The target is a transcriptional regulator from Mesorhizobium. Its binding site is a mostly helical surface, bordered by loops, that mixes charged and nonpolar side chains.

Target sequence: MATDIGSDVKPDKISLRPVIGLTEGLSKGDLEQITIEAIRTHRRLRDAADTRCEEWRQTLSTEALDTVGPARIAYVVAMIEMHAQQAALSTLLDLLGHVPSVPAD

The binder is a nanobody, starting from: QVQLVETGGGLVQPGGSLKLSCAASGSIFRFESMGWYRQAPGKQRELVATMIFGRPFISEDSVKGRFTISRDNAKNTVYLQMNSLKPEDTAVYYCNAGRDVNRGPNYWGQGTQVTVSS

In silico complex, binder last:
């Protein structure tokens, strides 16, 4: 079918076809472990983005008048990385059907 | 201090629509979950919809195809679009945000009243 223009405001969720294919046939227990690791990865990426944000904020308080520099770029890259990984995690959660408990550390 | 502020509540006729908004302020970190609960007089607070790691979860029995949740991560804001409202949707709607799912901490807004009546 030729693309319709698709839609506009439709989906509230993102599914990644390669993730679906790679996890096909895994047991619920194996899928759960993969999902737990993805949650841990997400938390590391979130913490990294928060650190870059704070570093960028510190340059704003000491900068002359430059508007964009390496600290802001590092923050943007960290945020892109975090959101891209969140899309994969969201697909794993959809496949698993629940949010697993993540053991401490 | 994290503060969650709900807006968009009000009085509406049956069949009408409202869009609720919840904005988080006073925090620089991202929440793993943001969503909505409601409490009608004399009833327990119940989950309506939440976004967890970007994944929507909507209570099927309560809001069956009428409510949609969305989130604007750039603004740390979550929305609840409520269509085809019925008198039984009358309640105080509370925003909830959780930093780490299943571990906390969790934050609650003060609530916004939604009243559906003729």
């Amino acid at each position: 079918m030729a693309t319709d223009i698709g839609s506009d405001v439709k989906p509230d969720k993102i599914s990644l076809r390669p993730v679906i294919g790679l996890t096909e046939g895994l047991s619920k227990g194996d899928l759960e472990q993969i999902t737990i690791e993805a949650i841990r990865t997400h938390r590391r990426l979130r913490d990294a983005a928060d650190t870059r944000c704070e570093e960028w904020r510190q340059t704003l308080s000491t900068e002359a008048l430059d508007t964009v520099g390496p600290a802001r770029i590092a923050y943007v890259v960290a945020m892109i990385e975090m959101h891209a990984q969140q899309a994969a995690l969201s697909t794993l959660l959809d496949l698993l059907g629940h949010v697993p408990s993540v053991p401490a550390d | 201090q994290v503060q969650l502020v709900e807006t968009g509540g009000g009085l509406v006729q049956p069949g009408g629509s409202l869009k609720l908004s919840c904005a988080a302020s006073g925090s620089i970190f991202r929440f793993e979950s943001m969503g909505w609960y409601r409490q009608a007089p004399g009833k327990q607070r119940e989950l309506v919809a939440t976004m967890i790691f970007g994944r929507p979860f909507i209570s099927e029995d309560s809001v069956k195809g009428r409510f949609t949740i969305s989130r604007d991560n750039a603004k740390n804001t979550v929305y609840l679009q409520m269509n085809s409202l019925k008198p039984e949707d009358t309640a105080v709607y509370y925003c909830n945000a959780g930093r780490d799912v299943n571990r906390g901490p969790n934050y609650w807004g003060q609530g916004t009243q939604v009243t559906v009546s003729s």

All structures and binding outcomes here come from computation, and none has been measured. Residues are numbered sequentially along each chain, without an antibody numbering scheme. Each candidate makes substitutions in the parent, the best binder up to that point.

## Candidate 1

Is F29I/F53R expected to increase affinity? Binder F29 grazes target D50, while F53 in CDR2 rests against target I39, H42, L89 and L93.

No; a large decrease is expected. The candidate cannot be placed reliably, so its contacts are unknown. A charge in that largely nonpolar pocket is plausibly costly, though F29I may contribute.

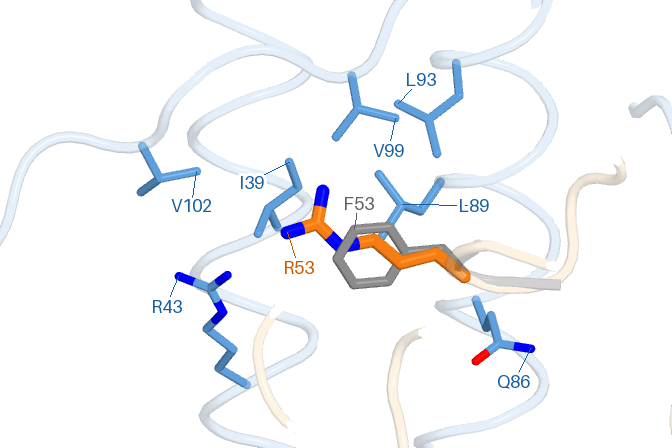
F53R overlaid on the parent's pose near target I39, L89 and L93, with the old side chain gray, the new one orange and target residues blue. Throughout, dashed lines are the polar contacts of just the one model drawn; only those that persist from model to model count as bonds in the text.

## Candidate 2

Does R30F/V101I affect binding? Binder R30 in CDR1 touches target R46 and hydrogen-bonds to Y75; V101 in CDR3 touches target V99.

It seems to: predicted binding improves, and this becomes the parent. F30 lies across target R46, A49, D50, M79 and M82, while I101 keeps the V99 contact. The ring probably suits the methionines and removes a positive charge beside R46, but its effect is not isolated.

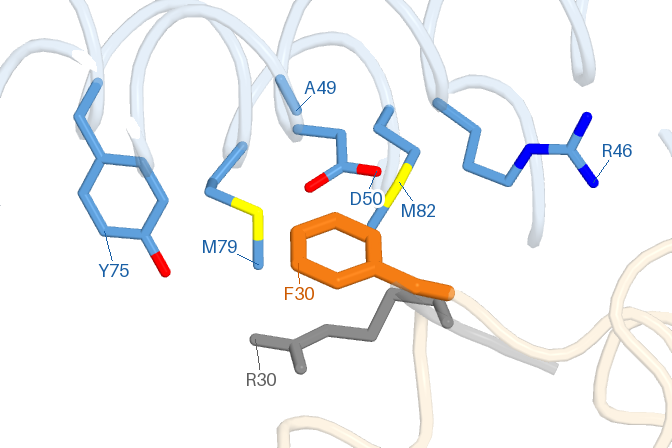
R30F among target R46, A49, D50, Y75, M79 and M82.

## Candidate 3

Is F30L/F53I worth making? Binder F30 covers the target's methionine patch, and F53 occupies the pocket by target L89.

Not for binding; no real change is expected, and the parent stays. L30 touches only target R46 and D50, and I53 meets target Q86, L89 and L93. New contacts elsewhere, including a salt bridge from binder D100 to target R43, may offset the lost packing.

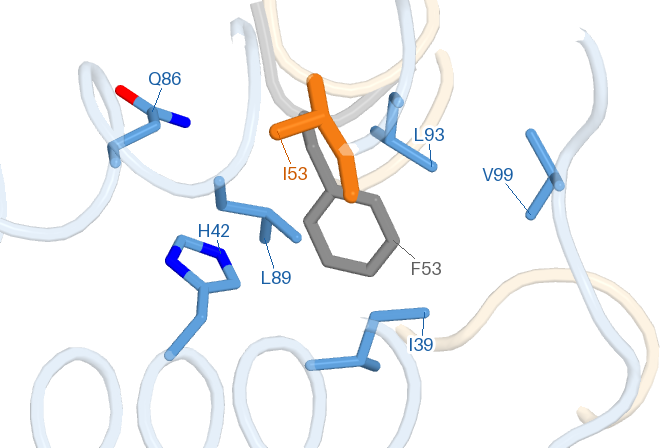
F53I beside target I39, H42, Q86, L89 and L93.

## Candidate 4

Should R99P/N102F raise affinity? In CDR3, R99 forms salt bridges with target D47 and D50 and a backbone hydrogen bond to R46; binder N102 skims target S101 and V102.

No; a decrease is expected. The binder shifts, and F102 reaches target I39, H42, L89 and V99, while P99 has no lasting contact. Losing the salt bridges may outweigh the new packing.

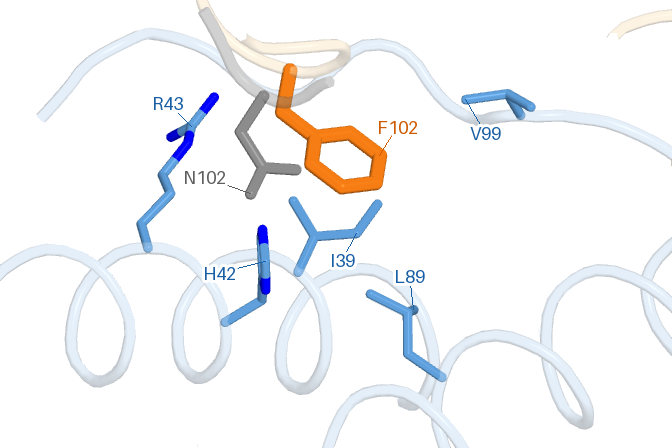
N102F near target I39, H42, R43, L89 and V99, with the parent overlaid on the new pose.

## Candidate 5

Does F29E/I52L alter binding? Binder F29 now sits against target M79, M82 and H83, and I52 in CDR2 against target V99.

Apparently so: modelled binding improves, and both substitutions carry forward. In a shifted pose, E29 hydrogen-bonds to target H83 and still touches M79, while L52 only brushes target V99. The backbone of binder F53 gains a hydrogen bond to target S90. Either the new polar contacts or the repositioning could explain the gain.

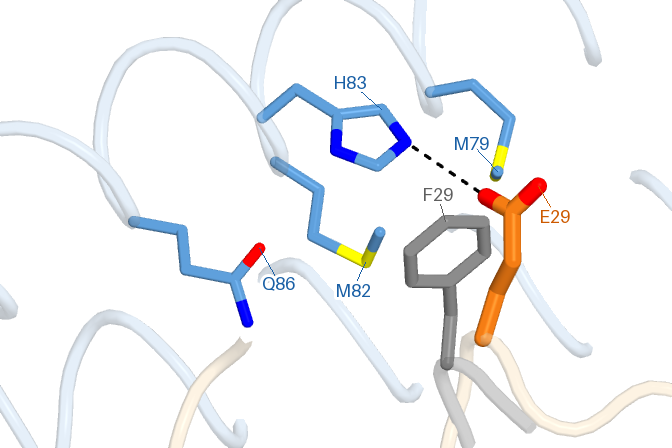
F29E beside target M79, M82, H83 and Q86.

## Candidate 6

What about F53L/P56Q: is it worthwhile? Binder F53 touches target I39, H42, L89 and L93 and bonds to S90; P56 has no stable partner.

Not for binding, which is predicted to stay about level, so the parent remains. L53 retains only target L93, and Q56 finds no partner. Binder R55 also reaches L93, but the contacts do not clearly explain this tolerance.

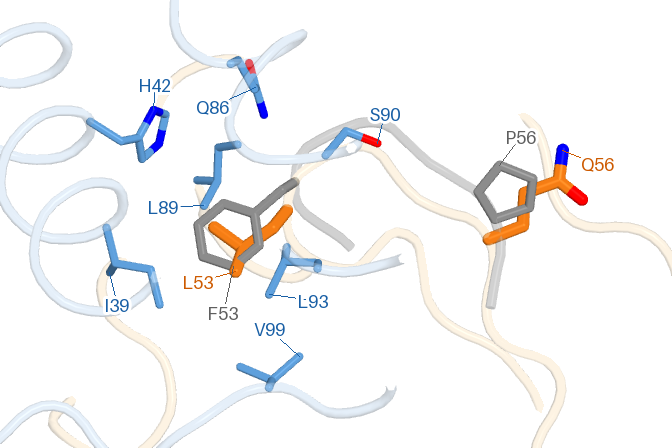
F53L/P56Q near target I39, H42, L89, S90 and L93.

## Candidate 7

Is G98Q/D100N expected to strengthen binding? In CDR3, G98 makes no lasting target contact, while D100 forms salt bridges with target R43 and R46.

Yes, an increase is expected, making this the parent. N100 rests on target R43 and hydrogen-bonds to R46, and Q98 still lacks a partner. These contacts do not explain the gain; an effect of Q98 on loop shape is one possibility.

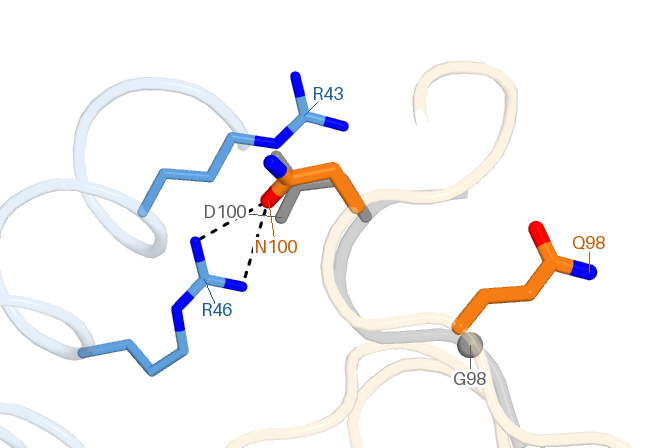
G98Q/D100N with target R43 and R46.

## Candidate 8

Does L52T/F53L make a difference? Binder L52 touches target V99, and F53 fills its pocket with backbone hydrogen bonds to target Q86 and S90.

It seems to: predicted binding weakens sharply, and no reliable pose emerges. Since F53L is tolerated in candidate 6, the cause may be the polar threonine, the trimming of two neighboring nonpolar residues, or the changed parent.

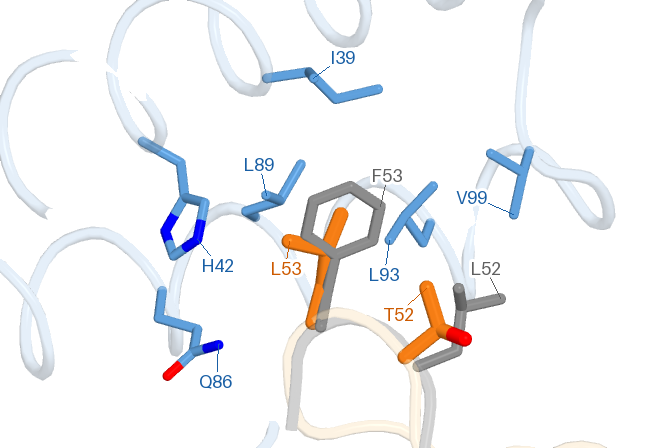
L52T/F53L overlaid on the parent's pose near target H42, L89, L93 and V99.

## Candidate 9

Would F30H/P56H pay off? Binder F30 spans target R46, A49, D50, C53, M79 and M82, while P56 has no regular contact.

Probably not; binding is predicted to fall. H30 keeps only target R46, M79 and M82. H56 hydrogen-bonds to target S90, but the pose moves and binder R55 loses its salt bridge to target D94. Either loss could outweigh the new bonds.

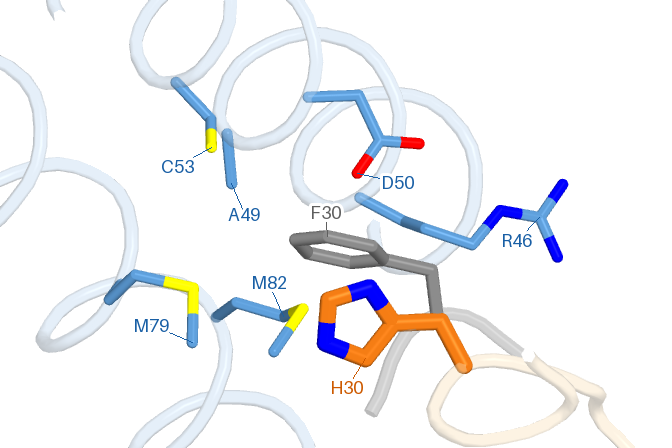
F30H among target R46, A49, D50, C53, M79 and M82.

## Candidate 10

Is higher affinity expected from F30Y/R103K? Binder F30 covers the methionine patch, and R103 in CDR3 has no persistent contact.

No; little change is expected, and neither substitution is kept. Y30 lies on target R46, A49, D50 and M79 and adds a backbone hydrogen bond to R46; K103 stays free. Tyrosine's ring probably does much the same job as phenylalanine's.

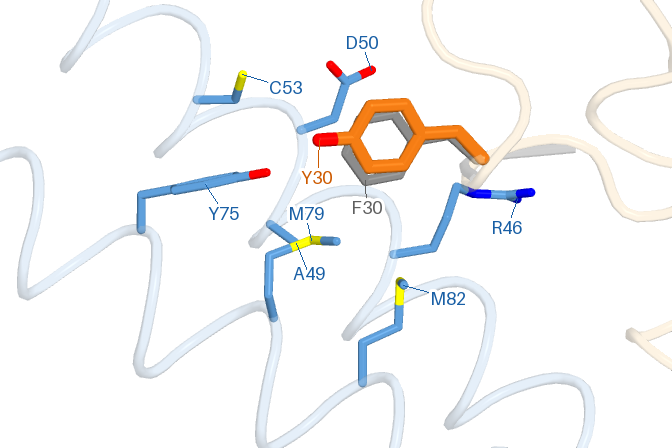
F30Y among target R46, A49, D50, M79 and M82.

## Candidate 11

Does N100D/R103S affect binding? Binder N100 touches target R43 and hydrogen-bonds to R46, while R103 lacks a partner.

It doesn't appear to in the prediction, so the parent stands. D100 restores salt bridges to target R43 and R46, and S103 grazes R43. Acid and amide look similarly acceptable here, hinting that G98Q matters in candidate 7.

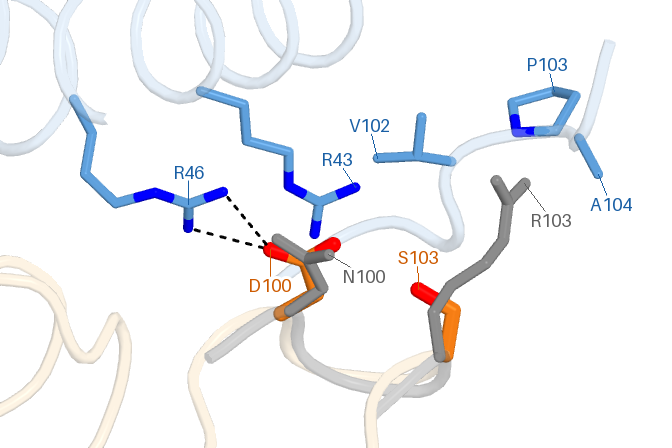
N100D/R103S near target R43, R46 and V102.

## Candidate 12

Is I101T/N102D worth a try? The backbone of binder I101 hydrogen-bonds to target R43, and N102 has no settled contact.

Probably, yes. A gain in binding is predicted, and this becomes the parent. D102 forms a salt bridge with target R43, touches S101 and hydrogen-bonds to the backbone of V102. Binder T101 only skims the target, so the acid is the likelier contributor, though it is not tested alone.

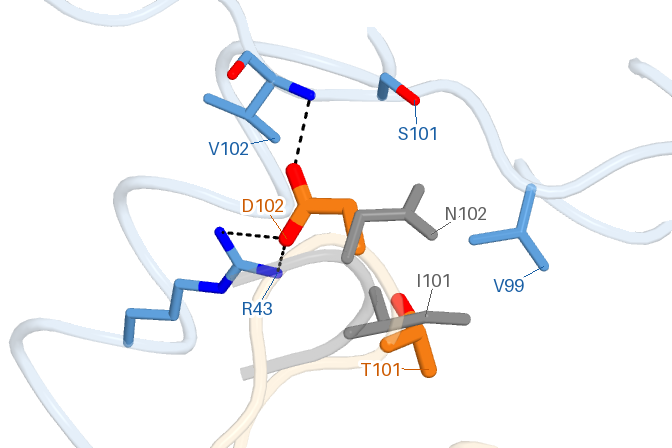
I101T/N102D beside target R43, V99, S101 and V102.

## Candidate 13

Should S27F/F53I increase affinity? Binder S27 in CDR1 has no stable contact; F53 touches target H42, L89, L93 and V99 and bonds to S90.

No; a large decrease is expected. F27 finds no partner, and I53 reaches only target Q86 and L89. Poorer pocket filling is plausible, but candidate 3 tolerates F53I, so the accompanying residues probably matter too.

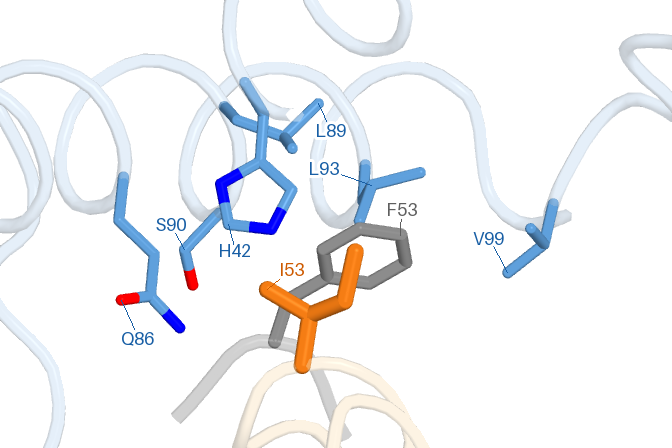
F53I among target H42, Q86, L89, S90, L93 and V99.

## Candidate 14

Does E32G/R55K change binding? Binder E32 in CDR1 touches target H42 and forms salt bridges with R43 and R46; binder R55 touches target S90 and pairs with D94.

It seems to: computed binding weakens greatly. K55 preserves the arginine's contacts, whereas G32 holds none. That points to the loss of the acid beside the target's arginines as the likely cause.

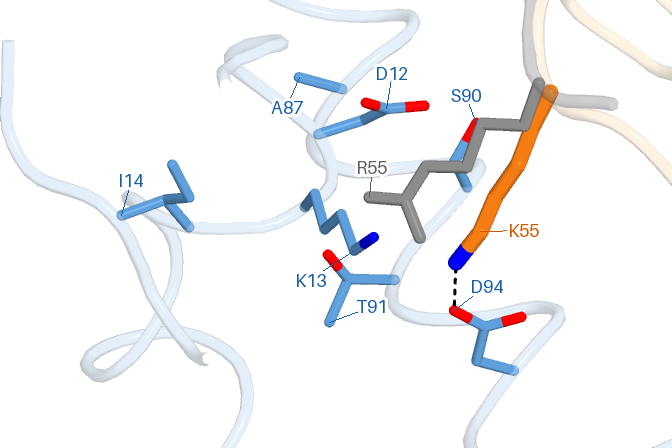
R55K near target S90, T91 and D94.

## Candidate 15

Is E29Y/E32R worth pursuing? Binder E29 contacts target M79 and H83, and E32 pairs with target R43 and R46.

Probably not; binding is predicted to fall steeply. There is no dependable pose to inspect. R32 would presumably repel the two target arginines, consistent with candidate 14, although E29Y may add to the cost.

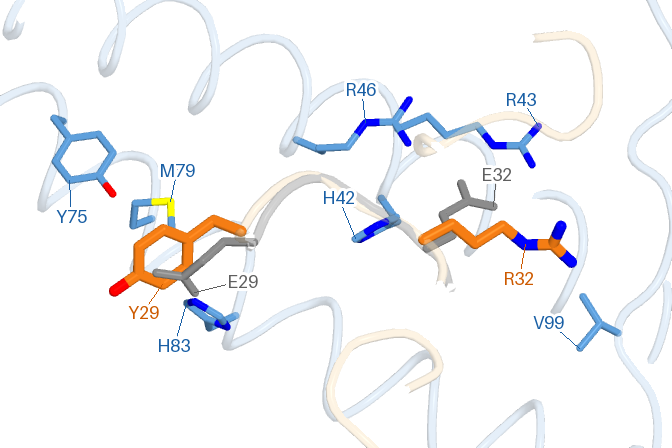
E29Y/E32R overlaid on the parent's pose near target R43, R46, M79 and H83.

## Candidate 16

Is N100D/T101P expected to tighten binding? Binder N100 hydrogen-bonds to target R43 and R46, and T101 brushes target R43 and V99.

No; a decrease is expected. D100 pairs with target R46 and P101 grazes R43, but the pose shifts and binder D102 loses its salt bridge. Because candidate 11 tolerates N100D, proline's constraint on the loop is the stronger suspect.

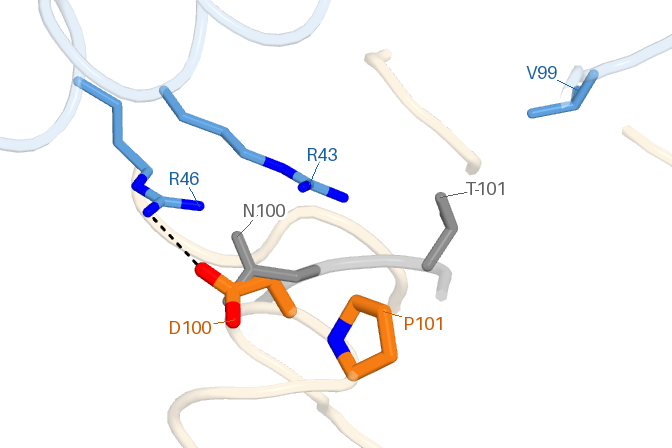
N100D/T101P with target R43, R46 and V99.

## Candidate 17

Does F57I/R103S influence binding? Binder F57 in CDR2 has no lasting contact; R103 now hydrogen-bonds to the backbone of target V102 and lies near R43.

It doesn't appear to: predicted binding is similar, and the parent is retained. Neither new residue engages the target consistently. Losing a hydrogen bond may be balanced by relieving repulsion from R43.

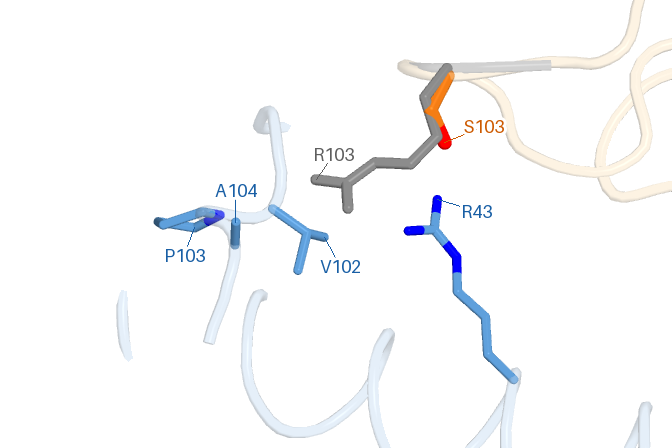
R103S near target R43, V102, P103 and A104.

## Candidate 18

Would F53I/D102Q be worthwhile? Binder F53 sits among target H42, L89, L93 and V99, while D102 engages target R43, S101 and V102.

Probably not; a large drop in binding is predicted. No trustworthy pose results. Removing the pocket's ring and a charge partner for R43 together may be too costly, but their shares cannot be separated.

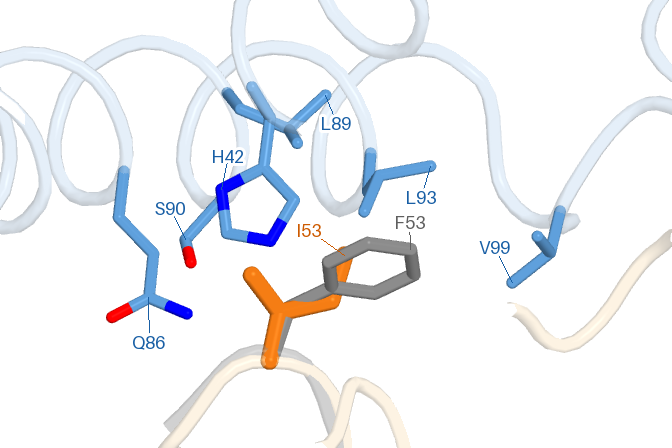
F53I overlaid on the parent's pose near target H42, L89, L93 and V99.

## What the predictions favor

Candidate 12 is the best overall, with far better predicted binding than the start and a confidently modelled interface. It carries F29E/R30F/I52L/G98Q/D100N/V101T/N102D.

Final sequence: QVQLVETGGGLVQPGGSLKLSCAASGSIEFFESMGWYRQAPGKQRELVATMLFGRPFISEDSVKGRFTISRDNAKNTVYLQMNSLKPEDTAVYYCNAQRNTDRGPNYWGQGTQVTVSS

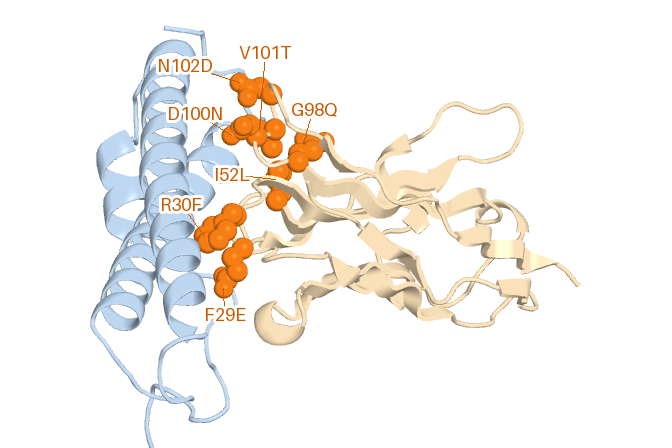
The final complex, with the target pale blue, the binder pale orange and side chains that differ from the start as orange spheres.

The predictions favor two aromatic anchors. At binder position 30, phenylalanine covers the patch around target M79 and M82, and tyrosine does about as well. At position 53, phenylalanine fills the pocket by target H42, L89 and L93. Smaller nonpolar residues are sometimes tolerated at these positions, but no candidate carrying one improves on its parent.

Target R43 and R46 call for acidic or polar partners: glutamate at binder position 32, aspartate at 102, and asparagine or aspartate at 100. The target's acids are met by positive side chains, with binder R99 facing D47 and D50, and arginine or probably lysine at 55 facing D94. Binder E29 adds a hydrogen bond to target H83.

Because substitutions come in pairs, these preferences remain inferences. The predictions argue against removing or reversing the charge at binder position 32, putting a charge at 53, shrinking 52 and 53 together, or placing proline at 99 or 101.